# Shaping a minibinder against a Nitrobacter DUF3658 protein

The target is a DUF3658 domain-containing protein from Nitrobacter, possibly just one domain of it.

Target sequence: MITEANLQLEPHDDLNRIILSFVRSDWRKVAFVVGSVLHWYEDRQIKMDDQEIMKKILALIDTKKIESQGDILDWKRSEVRVVQSDS

Starting minibinder, 87 residues: QELVLTLEEAIELIGEEVAEVIEELEEEEEGEEYVLVYEEEEEEGEGGENVYAFMLEDKNDNVVMLFLYENEETGKVEEVKVIYLSQ

Predicted complex (target, then binder):
């Protein structure tokens, strides 16, 4: 029988990695990141919707994995980038 | 709802010079169906193709992501993909 320990990672944990692959050190539009992630999943015939992506982006900001500027709920006028913690 | 760029319209870009398509997308006129908001060139690395990603916005705040795949030998659009964002 499979235990909960064997399912530590939710399917959305792979989503975090894919999102981070499109976030750079320079500011990038949130809508651009969302569209790029959708494109990545579409190429692989995996269903994904933009609201799940945005939910993960907000979580990454909240946990300080990425940072944001602008009104994050306005995807075309807000940006994200990798946190500049060491330099 | 009238989208800025349909897949049918995007397919018409196949065979055009990528540089000329970029120039056309950057030429925005009052009363046009879309405005170019952001663009980025993505090199695929393994595949050897250059992919250009455009973020377009229409008058109704609809966002369309356009992906152009450049044939590196001809400099022409070889393939297109369109992703609609309903933010």
């Amino acid at each position: 029988m499979i235990t909960e320990a064997n399912l530590q990672l939710e399917p959305h944990d792979d989503l975090n990695r894919i999102i981070l692959s499109f976030v750079r050190s320079d500011w990038r539009k949130v809508a651009f990141v969302v569209g790029s992630v959708l494109h990545w999943y579409e190429d692989r015939q995996i269903k994904m919707d933009d609201q799940e992506i945005m939910k993960k982006i907000l979580a990454l900001i909240d946990t300080k994995k990425i940072e944001s500027q602008g009104d994050i709920l306005d995807w075309k006028r807000s940006e994200v980038r990798v946190v500049q913690s060491d330099s | 709802q009238e989208l800025v760029l349909t897949l049918e319209e995007a397919i018409e870009l196949i065979g055009e010079e990528v540089a000329e398509v970029i120039e056309e997308l950057e030429e925005e006129e009052e009363g046009e169906e879309y405005v170019l908001v952001y663009e980025e060139e993505e090199e695929e690395g393994e595949g050897g193709e250059n992919v250009y990603a455009f973020m377009l916005e229409d008058k109704n705040d609809n966002v369309v992501m356009l992906f152009l795949y450049e044939n590196e030998e001809t400099g022409k659009v070889e393939e297109v993909k369109v992703i609609y964002l309903s933010q």

The site is a helical face carrying target Phe32, Gly35, His39 and Asp43, bordered by loops bearing Arg28 and Lys76. The binder's strands lie across it. All structures, and all verdicts on binding, come from computation rather than measurement.

Each candidate modifies the current lead, the best design so far. Changed residues belong to the binder, and the partners they touch belong to the target.

## The Phe32 face and its borders

Problem: Loop residue Glu40 pairs with target Arg28, while on strand 3 Met55 covers Ala31 and Phe32 and Glu57 pairs with Lys76. What does Glu40→Arg + Met55→Lys + Glu57→Lys do?

Solution: The predicted effect is strongly negative, and no reliable pose emerges. The added positive charges probably repel this basic region.

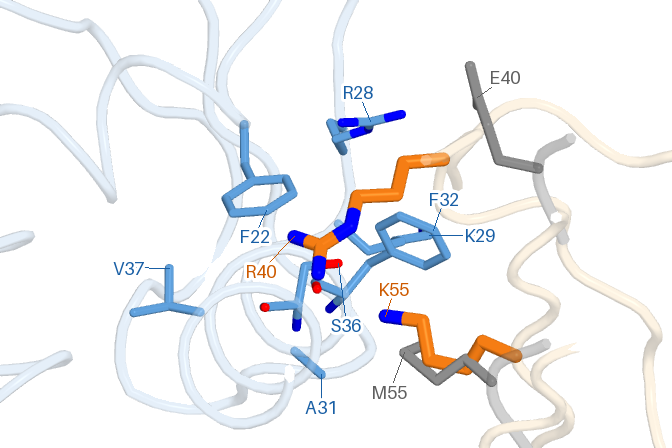
Met55→Lys and Glu40→Arg near target Arg28 and Phe32, with old side chains gray, new ones orange and target residues blue. Dashes in these pictures mark polar contacts in a single prediction; the description keeps to bonds found in a majority of the models.

Problem: On strand 2, neither Glu41 nor Glu43 holds a steady contact. How does Glu41→Asp + Glu43→Gln fare?

Solution: It is computed to be favorable and becomes the current lead. Gln43 rests on target Phe22 and hydrogen-bonds to Ser36, which may suit a neutral amide. Asp41 stays free, while binder Glu46 reaches Asp43 and Arg44.

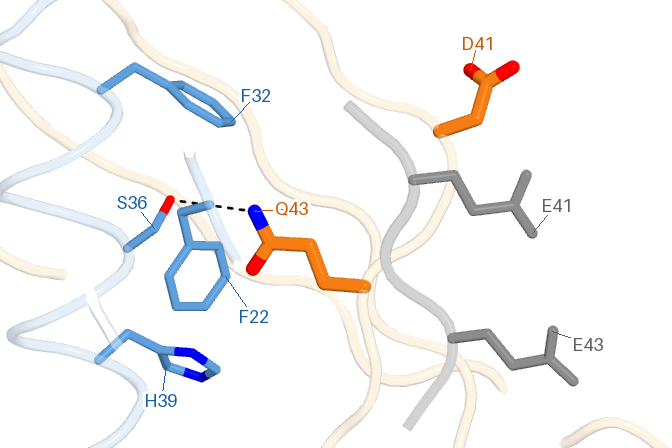
Glu43→Gln and Glu41→Asp with target Phe22 and Ser36.

Problem: Met55 lies against target Lys29, Ala31 and Phe32, and Val63 on strand 4 against Lys76. What about Met55→Gln + Val63→Arg?

Solution: The pair is computed to be highly unfavorable, leaving the pose uncertain. Lost hydrophobic cover or repulsion from Lys76 could be responsible.

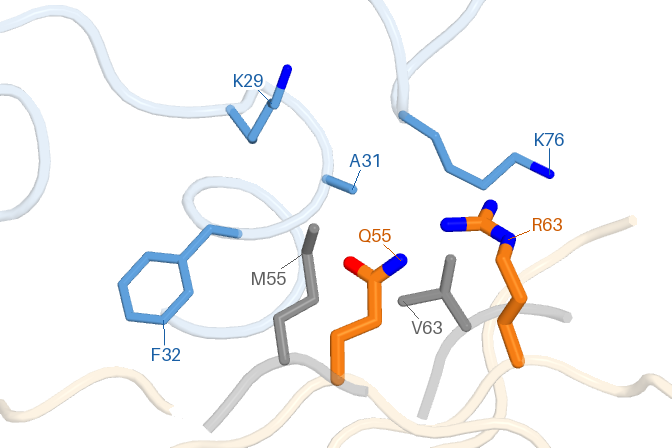
Met55→Gln and Val63→Arg near target Phe32 and Lys76.

Problem: Gln43 meets target Phe22 and Ser36, Met55 covers Phe32, and Asp61 on strand 4 pairs with Lys76. What follows from Gln43→Tyr + Met55→Ser + Asp61→Glu?

Solution: A large negative effect is predicted. Tyr43 touches Phe22 and His39, and Glu61 pairs with Arg77, but Ser55 loses contact, probably being too small for the hydrophobic patch.

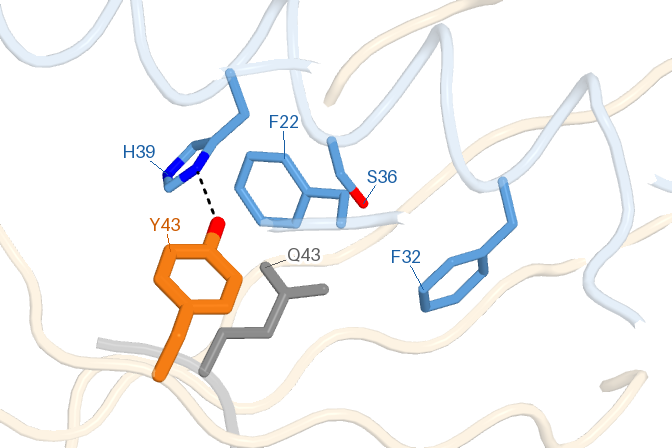
Gln43→Tyr with target Phe22 and His39.

Problem: Tyr38 on strand 1 and Glu40 both engage target Arg28 and Phe32, while loop residue Glu46 sits near the like-charged Asp43. How does Tyr38→Phe + Glu40→Tyr + Glu46→Lys compare?

Solution: The predicted effect is neutral, so the lead stays. Phe38 disengages and Tyr40 only grazes the target. Lys46 hydrogen-bonds to Asp43 and binder Glu39 picks up Arg28, perhaps compensating.

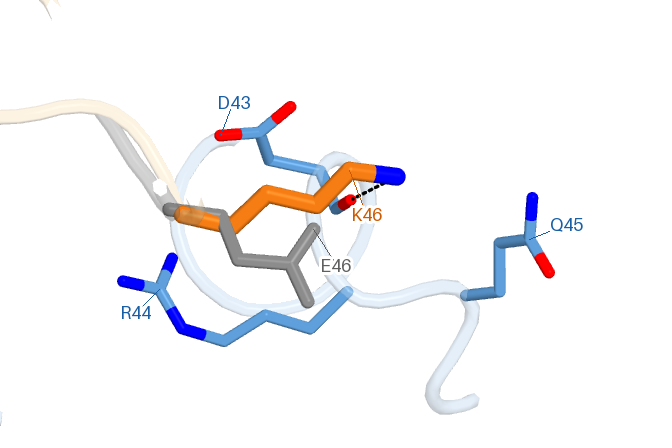
Glu46→Lys with target Asp43 and Arg44.

## Around His39 and Asp43

Problem: Asp61 holds target Lys76, and Phe67 on strand 4 leans on His39. What comes of Asp61→Gly + Phe67→Met?

Solution: This is computed to be unfavorable. Gly61 makes no steady contact, and Met67 moves to Phe32 and Gly35 as the pose shifts. Losing the salt bridge may loosen the binder's register.

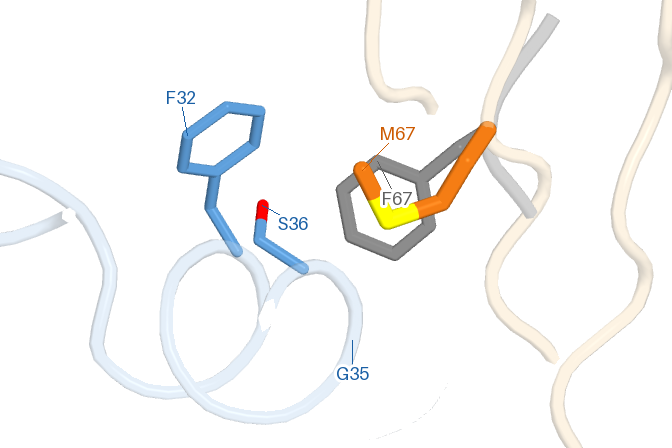
Phe67→Met with target Phe32 and Gly35.

Problem: Tyr38 touches target Arg28 and Phe32, Glu46 touches Asp43 and Arg44, and Phe67 touches His39. What about Tyr38→His + Glu46→Val + Phe67→Met?

Solution: The prediction is negative. The pose shifts, His38 and Val46 disengage, and Met67 merely brushes Phe32 and Ser36. Methionine may be a poor substitute for a ring against His39.

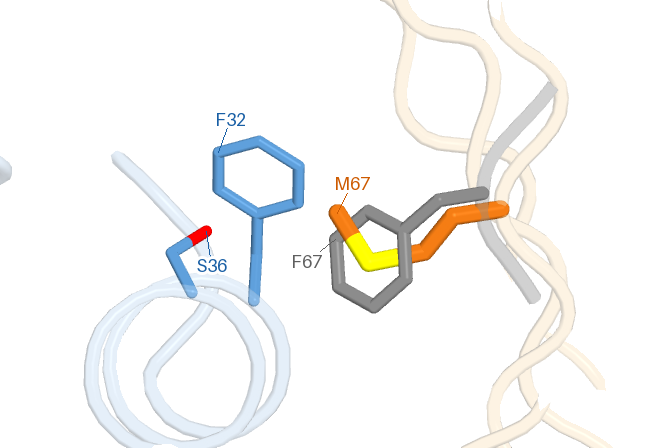
Phe67→Met with target Phe32 and Ser36.

Problem: Glu46 borders target Asp43, and Tyr69 on strand 4 hydrogen-bonds to His39 and Asp43. How does Glu46→Lys + Tyr69→Trp do?

Solution: It is computed to be very unfavorable. Trp69 rests on His39 without those hydrogen bonds, and Lys46 loses contact. Since an earlier candidate tolerates Lys46, tryptophan is the likelier cause.

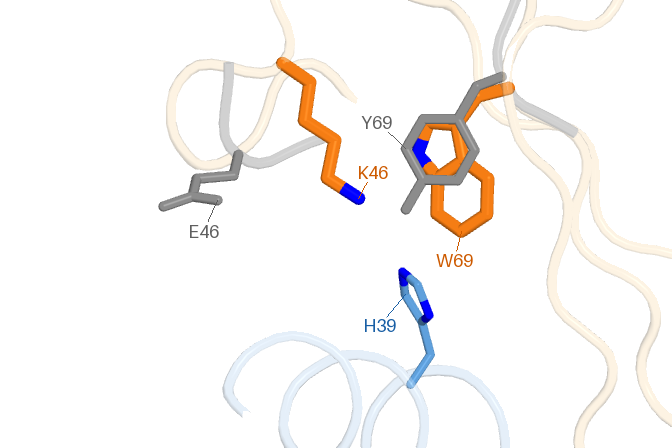
Glu46→Lys and Tyr69→Trp with target His39.

## The arginine edge and the helix surface

Problem: Glu40 pairs with target Arg24 and Arg28, and Met55 spans Lys29, Ala31 and Phe32. What does Glu40→Asp + Met55→Ile bring?

Solution: The predicted effect is negative. Asp40 loses both arginines, and Ile55 keeps Lys29 and Ala31 but misses Phe32. Both side chains may lack the reach.

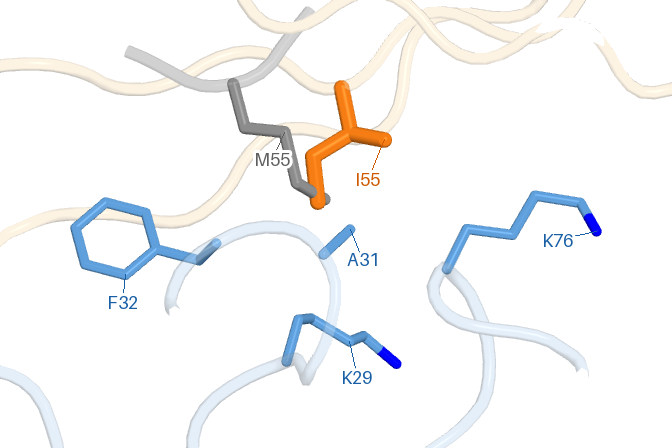
Met55→Ile with target Lys29, Ala31 and Phe32.

Problem: Glu40 bridges those arginines, and Gln43 meets target Phe22 and Ser36. What happens with Glu40→Tyr + Gln43→Glu?

Solution: The combination is computed to be unfavorable. Tyr40 scarcely reaches Arg28, and Glu43 is disengaged, as it is in the starting design. This again suggests that the spot prefers an uncharged residue.

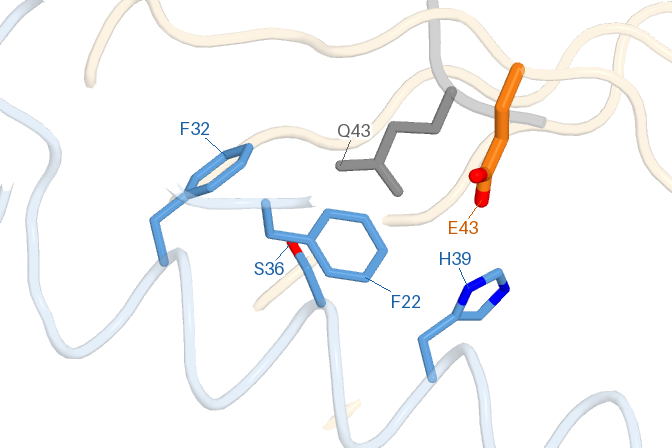
Gln43→Glu with target Phe22 and Ser36.

Problem: Tyr69 hydrogen-bonds to target His39 and Asp43, and Leu85 on strand 5 covers Ala31 and Gly35. How about Tyr69→Phe + Leu85→Ile?

Solution: The predicted effect is sharply negative. Phe69 still touches His39 but has no hydroxyl to bond with, and Ile85 trades Ala31 for Trp75. The missing hydroxyl is a plausible cause, though it is not tested alone.

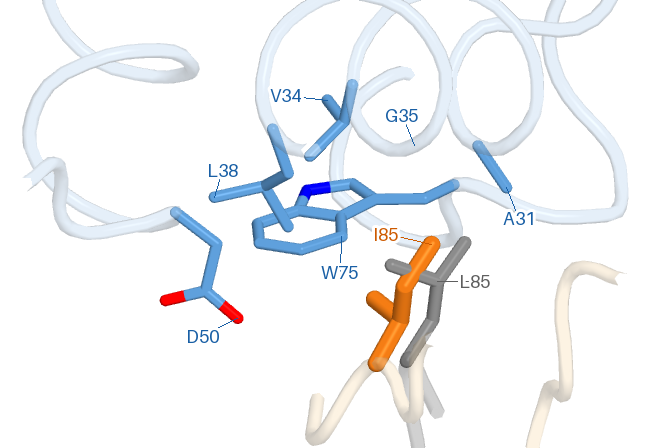
Leu85→Ile with target Ala31, Gly35 and Trp75.

Problem: Met65 on strand 4 covers target Phe32 and Gly35, while Lys81 on strand 5 touches His39 and pairs with Asp43. What does Met65→Glu + Lys81→Tyr yield?

Solution: It is computed to be unfavorable. Glu65 only skims the nonpolar patch, where a charge probably fits poorly. Tyr81 replaces the salt bridge with a hydrogen bond.

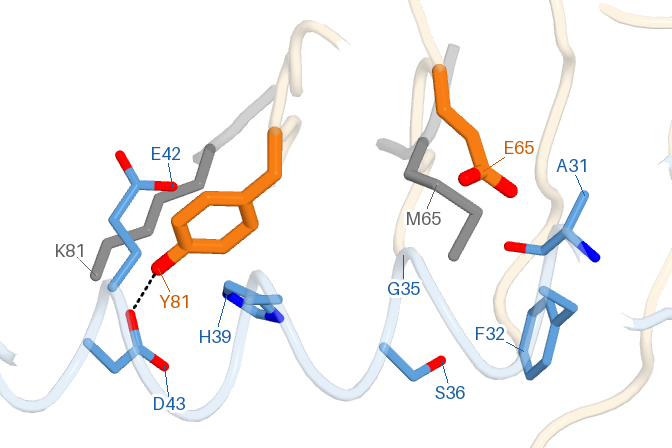
Met65→Glu and Lys81→Tyr with target Phe32, Gly35 and Asp43.

## The charged flanks

Problem: Glu40 holds target Arg24 and Arg28, Glu57 grazes Lys76, and Phe67 rests on His39. How does Glu40→Met + Glu57→Asp + Phe67→Ile compare?

Solution: A negative effect is predicted. Asp57 gains a salt bridge to Lys76 and Ile67 keeps His39, but Met40 disengages. Losses at the arginines and elsewhere may outweigh the gain.

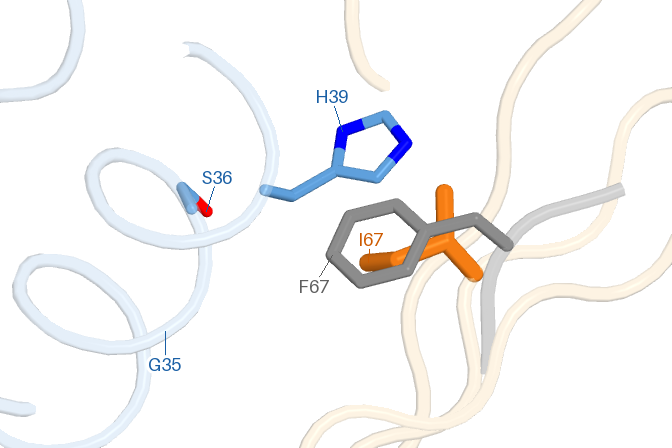
Phe67→Ile with target Ser36 and His39.

Problem: Asp61 pairs with target Lys76, and Lys81 with Asp43. What results from Asp61→Arg + Lys81→Tyr?

Solution: These changes are computed to be unfavorable. The pose shifts, Arg61 loses contact, and Tyr81 hydrogen-bonds to target Glu42. Giving up complementary charges on both flanks is the likely cost.

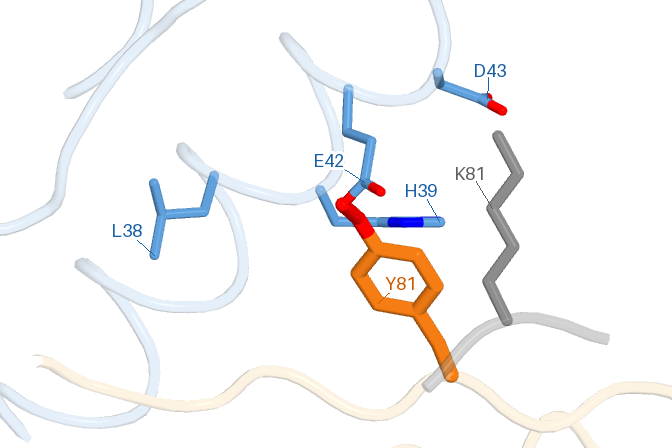
Lys81→Tyr with target His39, Glu42 and Asp43.

Problem: Tyr38 engages target Arg28 and Phe32, and Ala53 on strand 3 touches Phe32. What does Tyr38→Trp + Ala53→Pro do?

Solution: The computed effect is about neutral, and the lead stands. Trp38 disengages, while Pro53 keeps Phe32. Binder Asp41 takes up Arg24 and Arg28, possibly offsetting the losses.

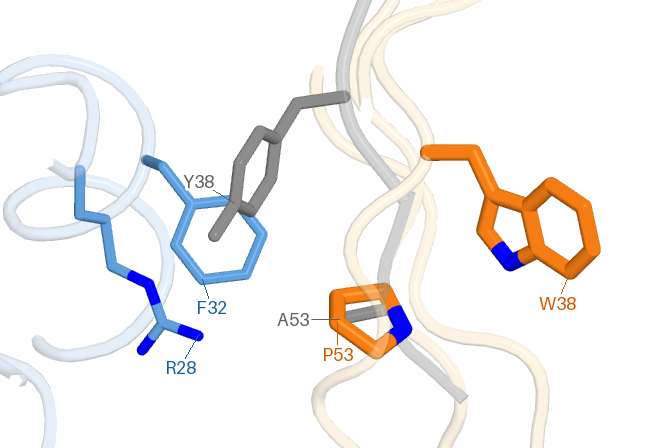
Tyr38→Trp and Ala53→Pro with target Arg28 and Phe32.

## Loops and strands around the site

Problem: Loop residue Glu39 has no steady partner, and Glu46 lies against target Arg44, close to Asp43. What about Glu39→Gly + Glu46→Lys?

Solution: The predicted effect is positive, making this the current lead. Lys46 lies against Asp43 and Arg44, keeping the backbone hydrogen bond without the like-charge pairing. Gly39 touches nothing but may relax its loop, as Asp41 takes over Arg28 from Glu40. Lys46 has mixed results elsewhere, so neither change earns sole credit.

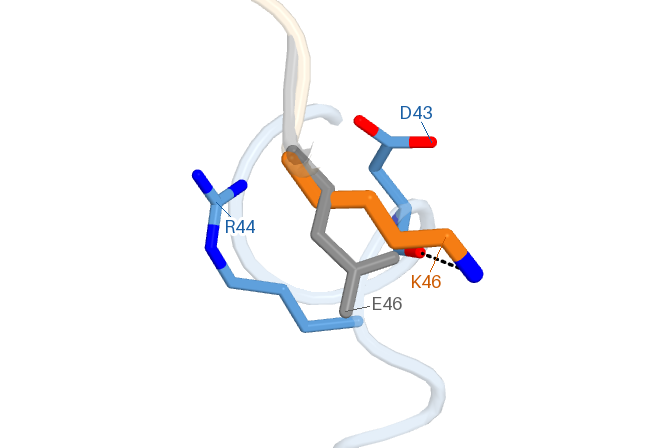
Glu46→Lys with target Asp43 and Arg44.

Problem: Glu42 on strand 2 and Glu78 on strand 5 lack steady contacts, and terminal Gln87 touches target Trp75. How does Glu42→Lys + Glu78→Met + Gln87→Asn fare?

Solution: It is computed to be favorable and takes the lead. Asn87 keeps Trp75, and the other two stay off the target, so the contacts do not explain the gain.

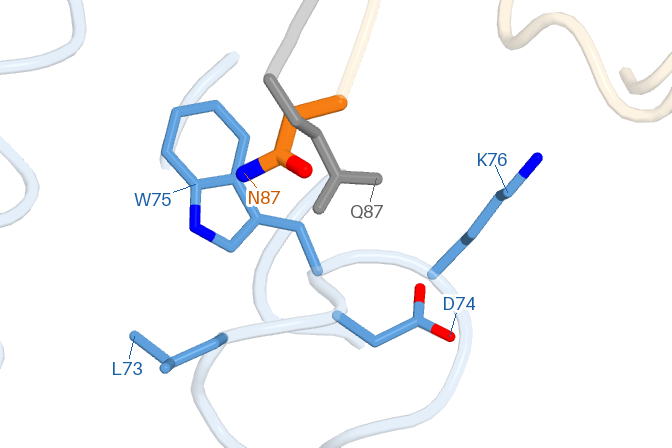
Gln87→Asn with target Trp75.

Problem: Lys46 touches target Asp43 and Arg44, Phe67 touches Ser36 and His39, and Tyr69 hydrogen-bonds to His39 and Asp43. What follows from Lys46→Tyr + Phe67→His + Tyr69→His?

Solution: The predicted effect is strongly negative. The pose shifts, and Tyr46 moves to Phe22 and His39. Both histidines bond to His39, but positions 46 and 69 let go of Asp43, which may explain the drop.

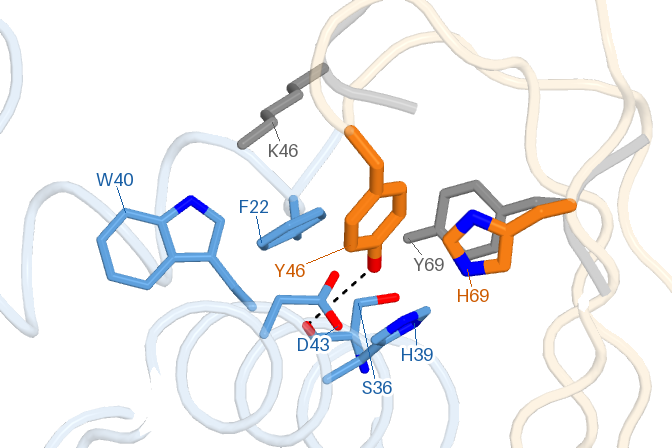
Lys46→Tyr and Tyr69→His with target Phe22, His39 and Asp43.

## What the target wants

The best design carries Glu39→Gly + Glu41→Asp + Glu42→Lys + Glu43→Gln + Glu46→Lys + Glu78→Met + Gln87→Asn. It is computed to be far more favorable than the start, with a confidently modelled interface.

Final sequence: QELVLTLEEAIELIGEEVAEVIEELEEEEEGEEYVLVYGEDKQEGKGGENVYAFMLEDKNDNVVMLFLYENEETGKVMEVKVIYLSN

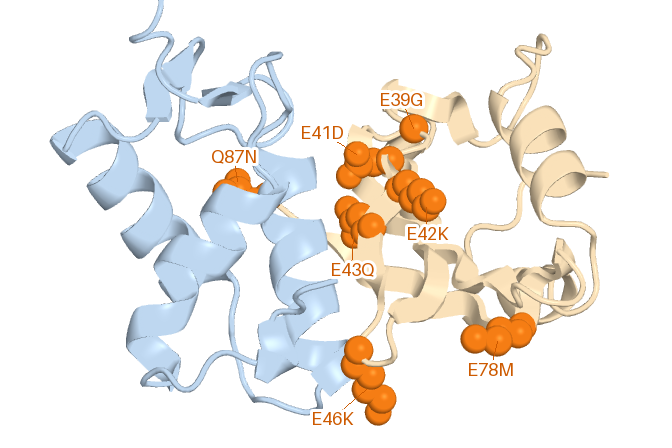
The final complex, with the target pale blue, the binder pale orange and side chains that differ from the start as orange spheres.

Every candidate combines changes, so single-position preferences are inferences. The predictions favor hydrophobic cover from binder Met55, Met65 and Leu85 over target Ala31, Phe32 and Gly35, and an aromatic Phe67 against His39. Tyr69 appears especially important, since its hydroxyl reaches both His39 and Asp43 and every candidate replacing it fares far worse.

Around this core, they favor neutral Gln43 at target Phe22 and Ser36, acids near Arg28 (binder position 40 or 41) and Lys76 and Arg77 (position 61), and lysines at 46 and 81 beside Asp43. Binder positions 38 and 53 look more forgiving. The predictions argue against polar or shortened side chains in the hydrophobic core, positive charges facing the basic loops, and losing the hydrogen bonds to target Asp43.